# Nanobody variants against ureidoglycolate hydrolase

The target was ureidoglycolate hydrolase from Mesangiospermae.

Target sequence: MYDRFYIMHMQDRPLYFSNITHHASVTQCLGSITGGVWYLGLAKPSVLDSKERKEEDCNNDILQSPCGHFYVPPAVDEVRIFRISGPKFVKLEKGTWHAGPLFKGDSMDFYNLELNNTNVVDHTKHDFKEQNGVVFLVEE

Starting nanobody, numbered sequentially along the chain: QLQLVESGGGLVQAGGSMRLSCAASGTFSIKSMGWHRQAPGKQRELVAKIIGDKINYDDSVKGRFTISRDNTKNTVYLQMNSLKVEDTAVYYCAAITSSNILILYWGQGTQVTVSS

Computed backbone of the complex, before any changes:
Amino acid sequence: MYDRFYIMHMQDRPLYFSNITHHASVTQCLGSITGGVWYLGLAKPSVLDSKERKEEDCNNDILQSPCGHFYVPPAVDEVRIFRISGPKFVKLEKGTWHAGPLFKGDSMDFYNLELNNTNVVDHTKHDFKEQNGVVFLVEE
Amino acid sequence: QLQLVESGGGLVQAGGSMRLSCAASGTFSIKSMGWHRQAPGKQRELVAKIIGDKINYDDSVKGRFTISRDNTKNTVYLQMNSLKVEDTAVYYCAAITSSNILILYWGQGTQVTVSS
Repeated sequence: MYDRFYIMHMQDRPLYFSNITHHASVTQCLGSITGGVWYLGLAKPSVLDSKERKEEDCNNDILQSPCGHFYVPPAVDEVRIFRISGPKFVKLEKGTWHAGPLFKGDSMDFYNLELNNTNVVDHTKHDFKEQNGVVFLVEE
Repeated sequence: QLQLVESGGGLVQAGGSMRLSCAASGTFSIKSMGWHRQAPGKQRELVAKIIGDKINYDDSVKGRFTISRDNTKNTVYLQMNSLKVEDTAVYYCAAITSSNILILYWGQGTQVTVSS
């Protein structure tokens, strides 16, 4: 078991993003320590089972990460932005794409819990600016 | 999704004129359109933008560049007059749309080269 619980000290997270990240093996919970307003960009998980991938498949949309999992990058129209405030935390299921936390002000601290059954580190990223020519803007 | 189609770049002598065009294909609500530029070794900077009826120019181009749009299309133009060597850059069309969320779209850019 490679579970982690710690305080993330975040700085300078302006209200826009163009990169989105997922972790194939990590369930993550986040919450603001102060209960201030913060935002997440999210897209549904896209990690594929090994049986959903066949070696003769010619699907050019399927990619393989450096850690070996297979996935489909999220489309621009699959991204949703959520505003979070108050005494709450958010649970991100394994493979959920996320951007943030984003917030006004110079810094914000977060409780962070990661539930993980492997020591393999996975930070699979999709760059919407480079791949799709877009930047998402968070509207207050 | 929204596509931005740029045209009009190229080589021009200092003191000359050039007109850039950018058409947005798609039928989404476009909040703003504009032009940015990036010279070699510099950061991308705003040149001009239109938001509704409001027009903004960077100080370095005021009086020389004019941004306009076709009221019946999602097309924006940049008329560049009295061009200087320091106007040499890749010019990018930019558009912000609003459907569920705000999305900033970039064109692929067009090279403008001003020779002395």

All structures and outcomes described here were predicted by computation, and none was measured.

## 1. Ile96→Glu + Ile101→Trp + Ile103→Phe

In the binder's CDR3, Ile96 rested on target Leu137, Ile101 on Ile81 and Phe136, and Ile103 on Val134 and Phe136. In silico, affinity declined sharply relative to the starting design, which remained the template.

The variant could not be placed reliably. A carboxylate beside a leucine, or aromatic rings in spaces fitted to isoleucine, could each have been responsible.

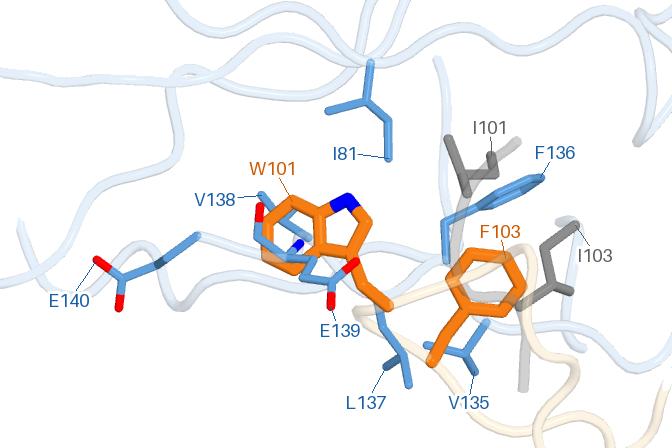
Ile103→Phe and Ile101→Trp overlaid on the template's pose, with old side chains gray, new ones orange, and target residues including Ile81 and Phe136 blue. Throughout, dashed lines are the polar contacts of just the one model drawn; a bond that most other predictions lack is treated as absent in the text.

## 2. Ile101→Lys + Leu102→Ile + Leu104→Glu

Binder Ile101 touched target Ile81 and Phe136. Leu102 lay against target Leu137 and Glu139, and Leu104 against Val135 and Leu137. The predicted call was no real difference, and the template was kept.

Lys101 retained only Phe136, Ile102 matched the old contacts, and Glu104 stopped packing on Val135. The backbone hydrogen bonds from binder positions 102 and 104 to target Leu137 and Val135 survived, which may explain the tolerance.

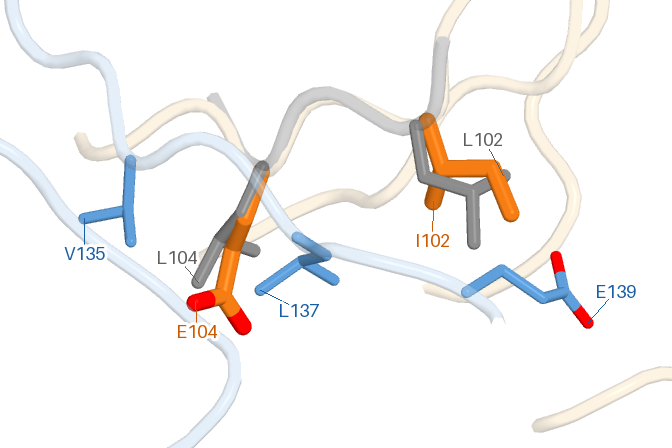
Leu102→Ile and Leu104→Glu beside target Val135, Leu137 and Glu139.

## 3. Asn100→Leu + Ile101→Thr + Leu104→Arg

Binder Asn100 had no stable partner, while Ile101 met target Ile81 and Phe136, and Leu104 covered Val135 and Leu137. Against the template, this variant likely lost on binding by a wide margin and was dropped.

No dependable pose emerged. A long, charged arginine over aliphatic residues was a plausible cause, though it was not tested alone.

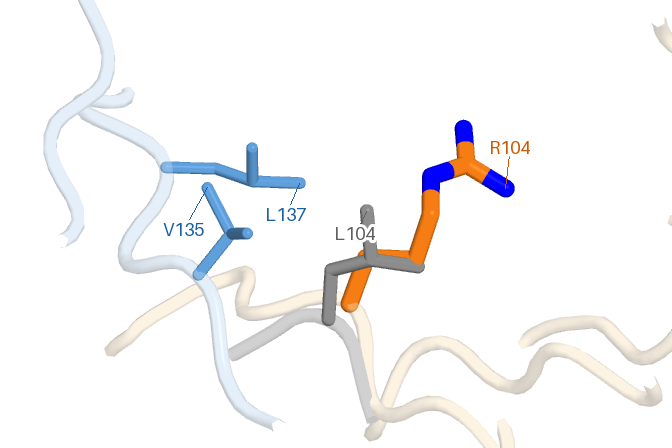
Leu104→Arg overlaid on the template's pose near target Val135 and Leu137.

## 4. Leu104→Trp + Tyr105→Phe

Both binder residues lay along a target strand, Leu104 on Val135 and Leu137, and Tyr105 on Val134. With these edits, predicted affinity fell, and the template stood.

The binding geometry was uncertain. Phenylalanine removed only a hydroxyl, so I would suspect the bulky indole first, without being able to separate the two.

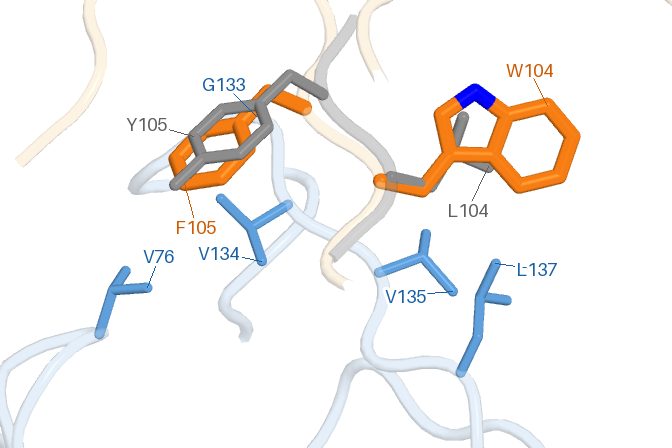
Leu104→Trp and Tyr105→Phe with target Val134, Val135 and Leu137.

## 5. Leu102→Ile + Leu104→Asn + Tyr105→Thr

Together, these CDR3 residues covered target Val134, Val135, Leu137 and Glu139. Relative to the template, the edits weakened the modelled association and were set aside.

The prediction gave no trustworthy contacts. Ile102 had been tolerated in variant 2, pointing tentatively to the smaller, polar replacements at 104 and 105, which offered the target's valines less nonpolar surface.

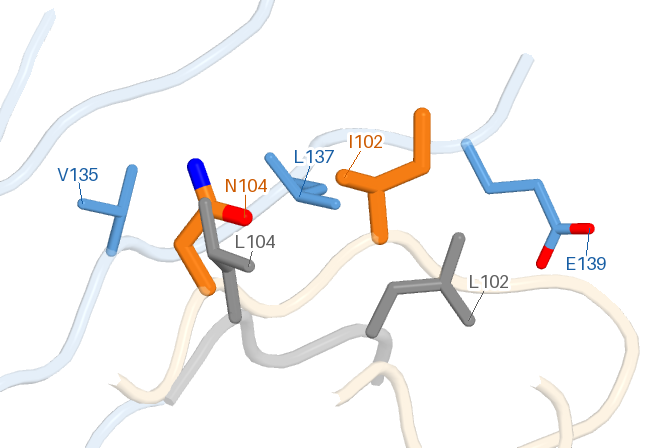
Leu102→Ile and Leu104→Asn overlaid on the template's pose, with target Val135, Leu137 and Glu139.

## 6. Lys54→Arg + Leu104→Met

Lys54, in the binder's CDR2, made no lasting contact, whereas Leu104 sat on target Val135 and Leu137. Computed affinity declined relative to the template, so neither edit was kept.

Although both edits were conservative, the pose became unreliable. Flexible methionine may have fitted less well than branched leucine, but an indirect effect of Arg54 remained possible.

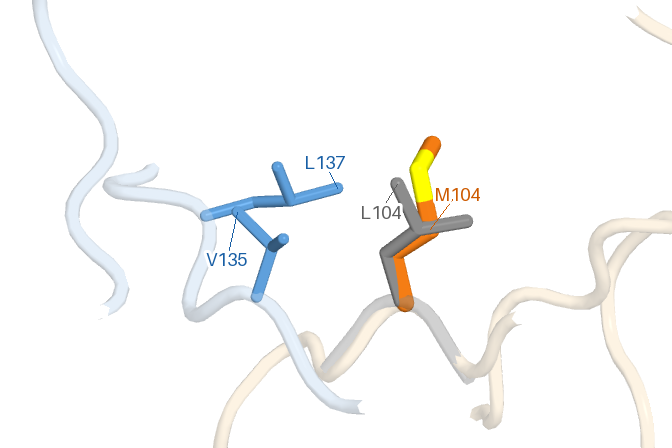
Leu104→Met beside target Val135 and Leu137.

## 7. Ile101→Thr + Tyr105→Val

Binder Ile101 leaned on target Ile81 and Phe136, and Tyr105 on Val134. The prediction called this variant better, and it became the template.

Thr101 kept the old partners and added target Arg80, while Val105 only grazed Gly133 and Val134. Binder Asn100 now hydrogen-bonded to the backbone of target Asp77 and lay against Arg80. Binder Ile103 reached Val76, although Leu104 lost its packing on Val135. Smaller side chains may have let CDR3 settle toward the target's Val76–Arg80 stretch, but neither edit could be credited alone.

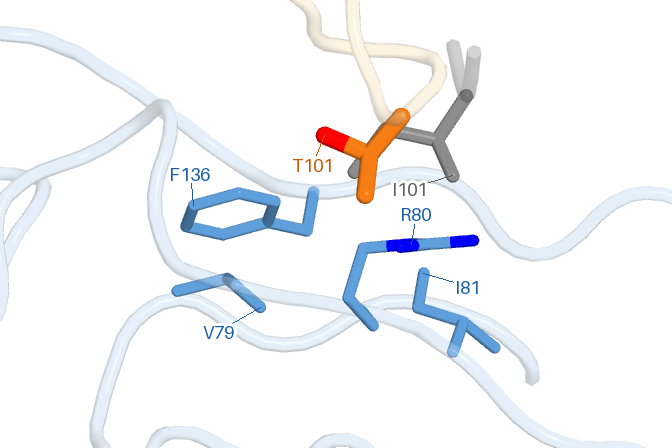
Ile101→Thr among target Val79, Arg80, Ile81 and Phe136.

## 8. Asn100→Gly + Leu104→Lys

In the new template, binder Asn100 engaged target Asp77 and Arg80, and the Leu104 side chain touched Leu137. The variant likely lost on binding and was not carried forward.

Gly100 made no persistent contact, while Lys104 preserved both the Leu137 packing and the backbone bond to target Val135. The cost may have come from losing the asparagine's contacts, loosening the loop, or placing charge on a nonpolar surface.

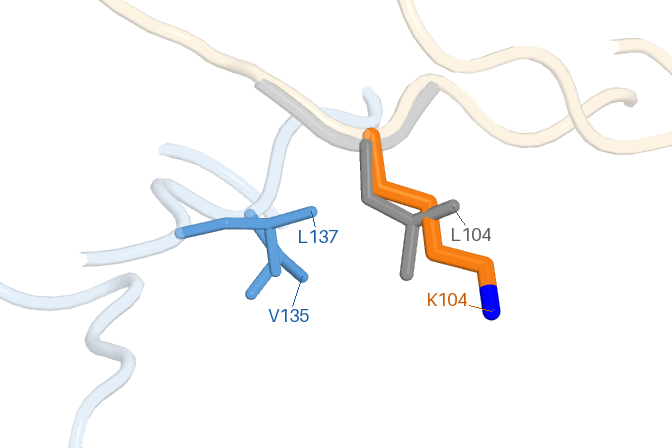
Leu104→Lys beside target Val135 and Leu137.

## 9. Asn100→Lys + Leu102→Met + Ile103→Leu

Binder Asn100 contacted target Asp77 and Arg80, Leu102 met Leu137 and Glu139, and Ile103 sat among Val76, Val134 and Phe136. With these edits, predicted affinity rose, and the variant became the template.

Lys100 lost the Asp77 bond and lay against Arg80 despite their like charges. Met102 kept the leucine's contacts, and Leu103 gave up Val134, which binder Val105 now packed against. The contacts did not readily explain the gain, though a subtler improvement in shape was possible.

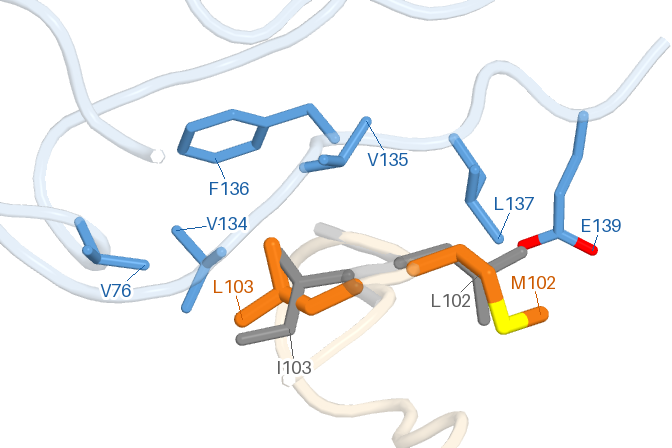
Ile103→Leu and Leu102→Met with target Val76, Phe136, Leu137 and Glu139.

## 10. Ser98→Arg

Ser98, in the binder's CDR3, had no regular contact with the target. Relative to the template, the edit strengthened the predicted association and was carried forward.

Arg98 formed a salt bridge with target Glu139, in the loop just past the strand, while binder Val105 eased off Val134. Arginine's reach and positive charge probably supplied an interaction that serine could not.

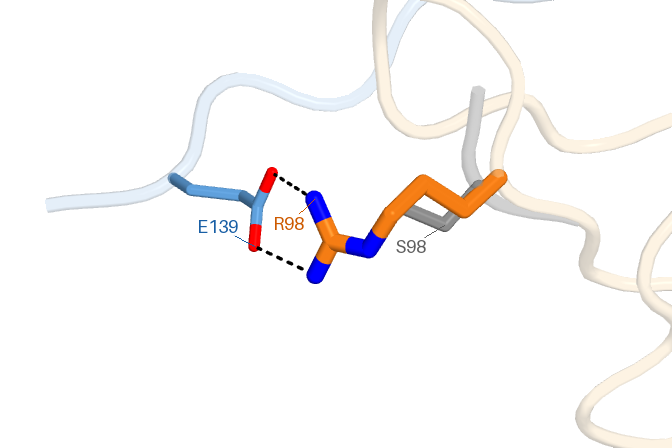
Ser98→Arg with target Glu139.

## 11. Met102→Lys

Binder Met102 lay on target Leu137 and Glu139, its backbone bonded to that of Leu137. In silico, affinity declined steeply, and the template kept its methionine.

Lys102 preserved those contacts and added a salt bridge to Glu139. However, binder Arg98 lost its own bridge, and Lys100 left target Arg80. The new lysine probably competed with Arg98 for the same carboxylate, so a locally attractive pairing disturbed the wider loop.

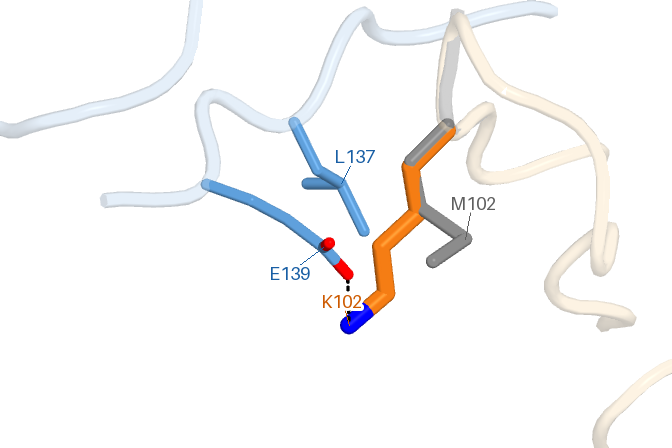
Met102→Lys beside target Leu137 and Glu139.

## 12. Leu104→Val + Val105→Asn

Binder Leu104 was by now back on target Val135 as well as Leu137, and Val105 brushed Gly133 and Val134. The computed call was far worse, leaving the template unchanged.

No convincing complex was obtained. Valine may have been too short to span the leucine's partners, and asparagine is generally less suited than valine to an extended backbone.

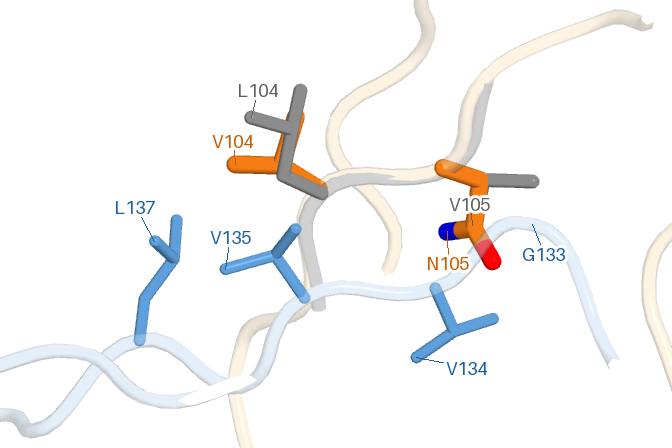
Leu104→Val and Val105→Asn overlaid on the template's pose, with target Gly133, Val134, Val135 and Leu137.

## 13. Thr101→Leu

In this template, binder Thr101 touched target Ile81 and Phe136. The variant likely tied on binding, and threonine stayed.

Leu101 held both partners and also reached target Val79. The extra contact brought no evident benefit, suggesting that this position had some spare room but did not need more hydrophobic bulk.

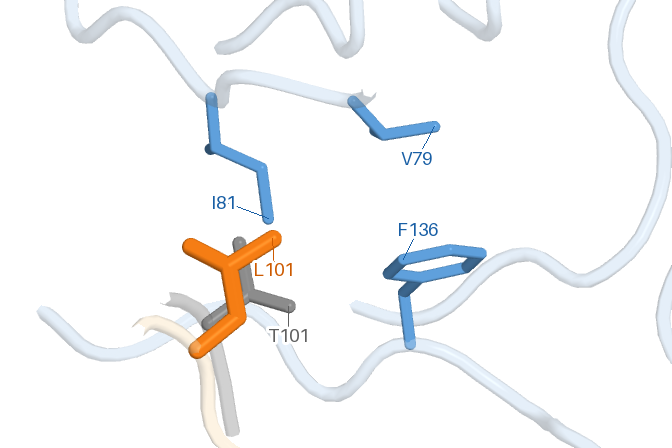
Thr101→Leu among target Val79, Ile81 and Phe136.

## 14. Lys100→Glu + Met102→Tyr

Binder Lys100 lay against the similarly charged target Arg80, and Met102 against Leu137 and Glu139. With this pair of edits, predicted affinity fell sharply, and the template was retained.

Glutamate might have paired with Arg80, but there was no reliable pose to show it. The rigid tyrosine may have fitted poorly, or the acid may have been repelled by target Asp77.

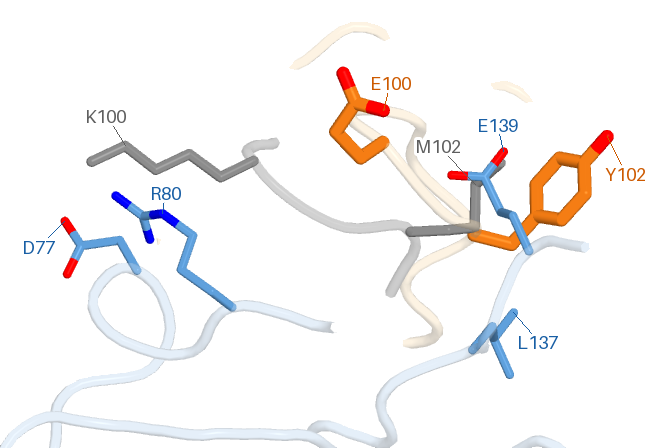
Met102→Tyr and Lys100→Glu overlaid on the template's pose, with target Asp77, Arg80, Leu137 and Glu139.

## 15. Met102→Ile + Leu104→Phe + Val105→His

Binder Met102 met target Leu137 and Glu139, Leu104 covered Val135 and Leu137, and Val105 skimmed Gly133 and Val134. Relative to the template, the edits greatly weakened the modelled association and were discarded.

The binder's placement was again unresolved. Given the earlier tolerance of Ile102, the rings at 104 and 105 seemed likelier causes, perhaps by disturbing the backbone pairing.

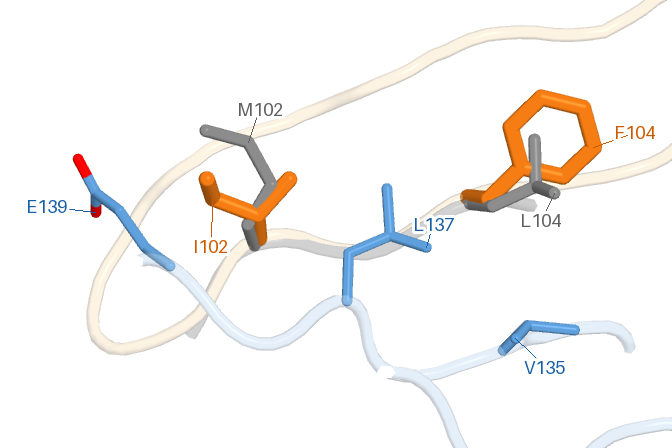
Met102→Ile and Leu104→Phe beside target Val135, Leu137 and Glu139.

## The best design and what the target favors

Variant 10 ranked best, with predicted binding far better than the start and a moderately confident interface. It carried Ser98→Arg + Asn100→Lys + Ile101→Thr + Leu102→Met + Ile103→Leu + Tyr105→Val.

Final sequence: QLQLVESGGGLVQAGGSMRLSCAASGTFSIKSMGWHRQAPGKQRELVAKIIGDKINYDDSVKGRFTISRDNTKNTVYLQMNSLKVEDTAVYYCAAITRSKTMLLVWGQGTQVTVSS

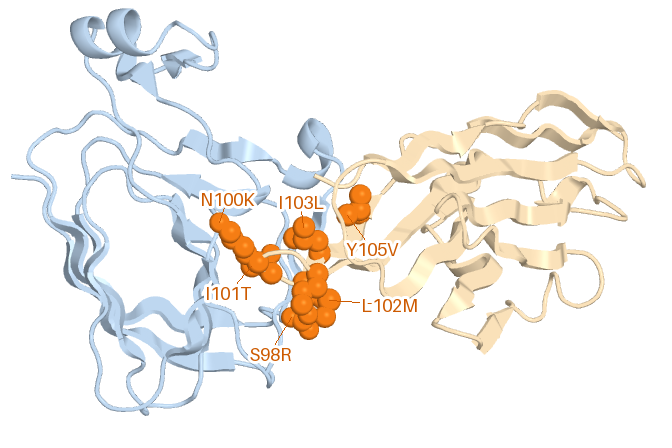
The whole final complex, with the target pale blue, the binder pale orange, and side chains that differ from the start as orange spheres.

The predictions favored an extended CDR3 running along the target strand, with binder Met102, Leu104 and framework Trp106 making backbone hydrogen bonds to target Leu137, Val135 and Gly133. Around that pairing, they favored medium-sized nonpolar binder side chains: Ile96 on Leu137, Met102 on Leu137 and Glu139, Leu103 among Val76, Val134 and Phe136, and Leu104 across Val135 and Leu137. Leucine was the safest choice at 104. It was never edited alone, but every variant replacing it ranked lower except the tie containing glutamate.

Elsewhere on the binder, the predictions favored arginine at 98 to reach target Glu139, and accepted threonine or leucine at 101 against Ile81 and Phe136. Lys100 and Val105 were supported only in combination with other edits. The clearest thing to avoid was lysine at 102 alongside Arg98. New aromatic side chains at 101 through 104 also appeared only in losing variants, although always with other edits.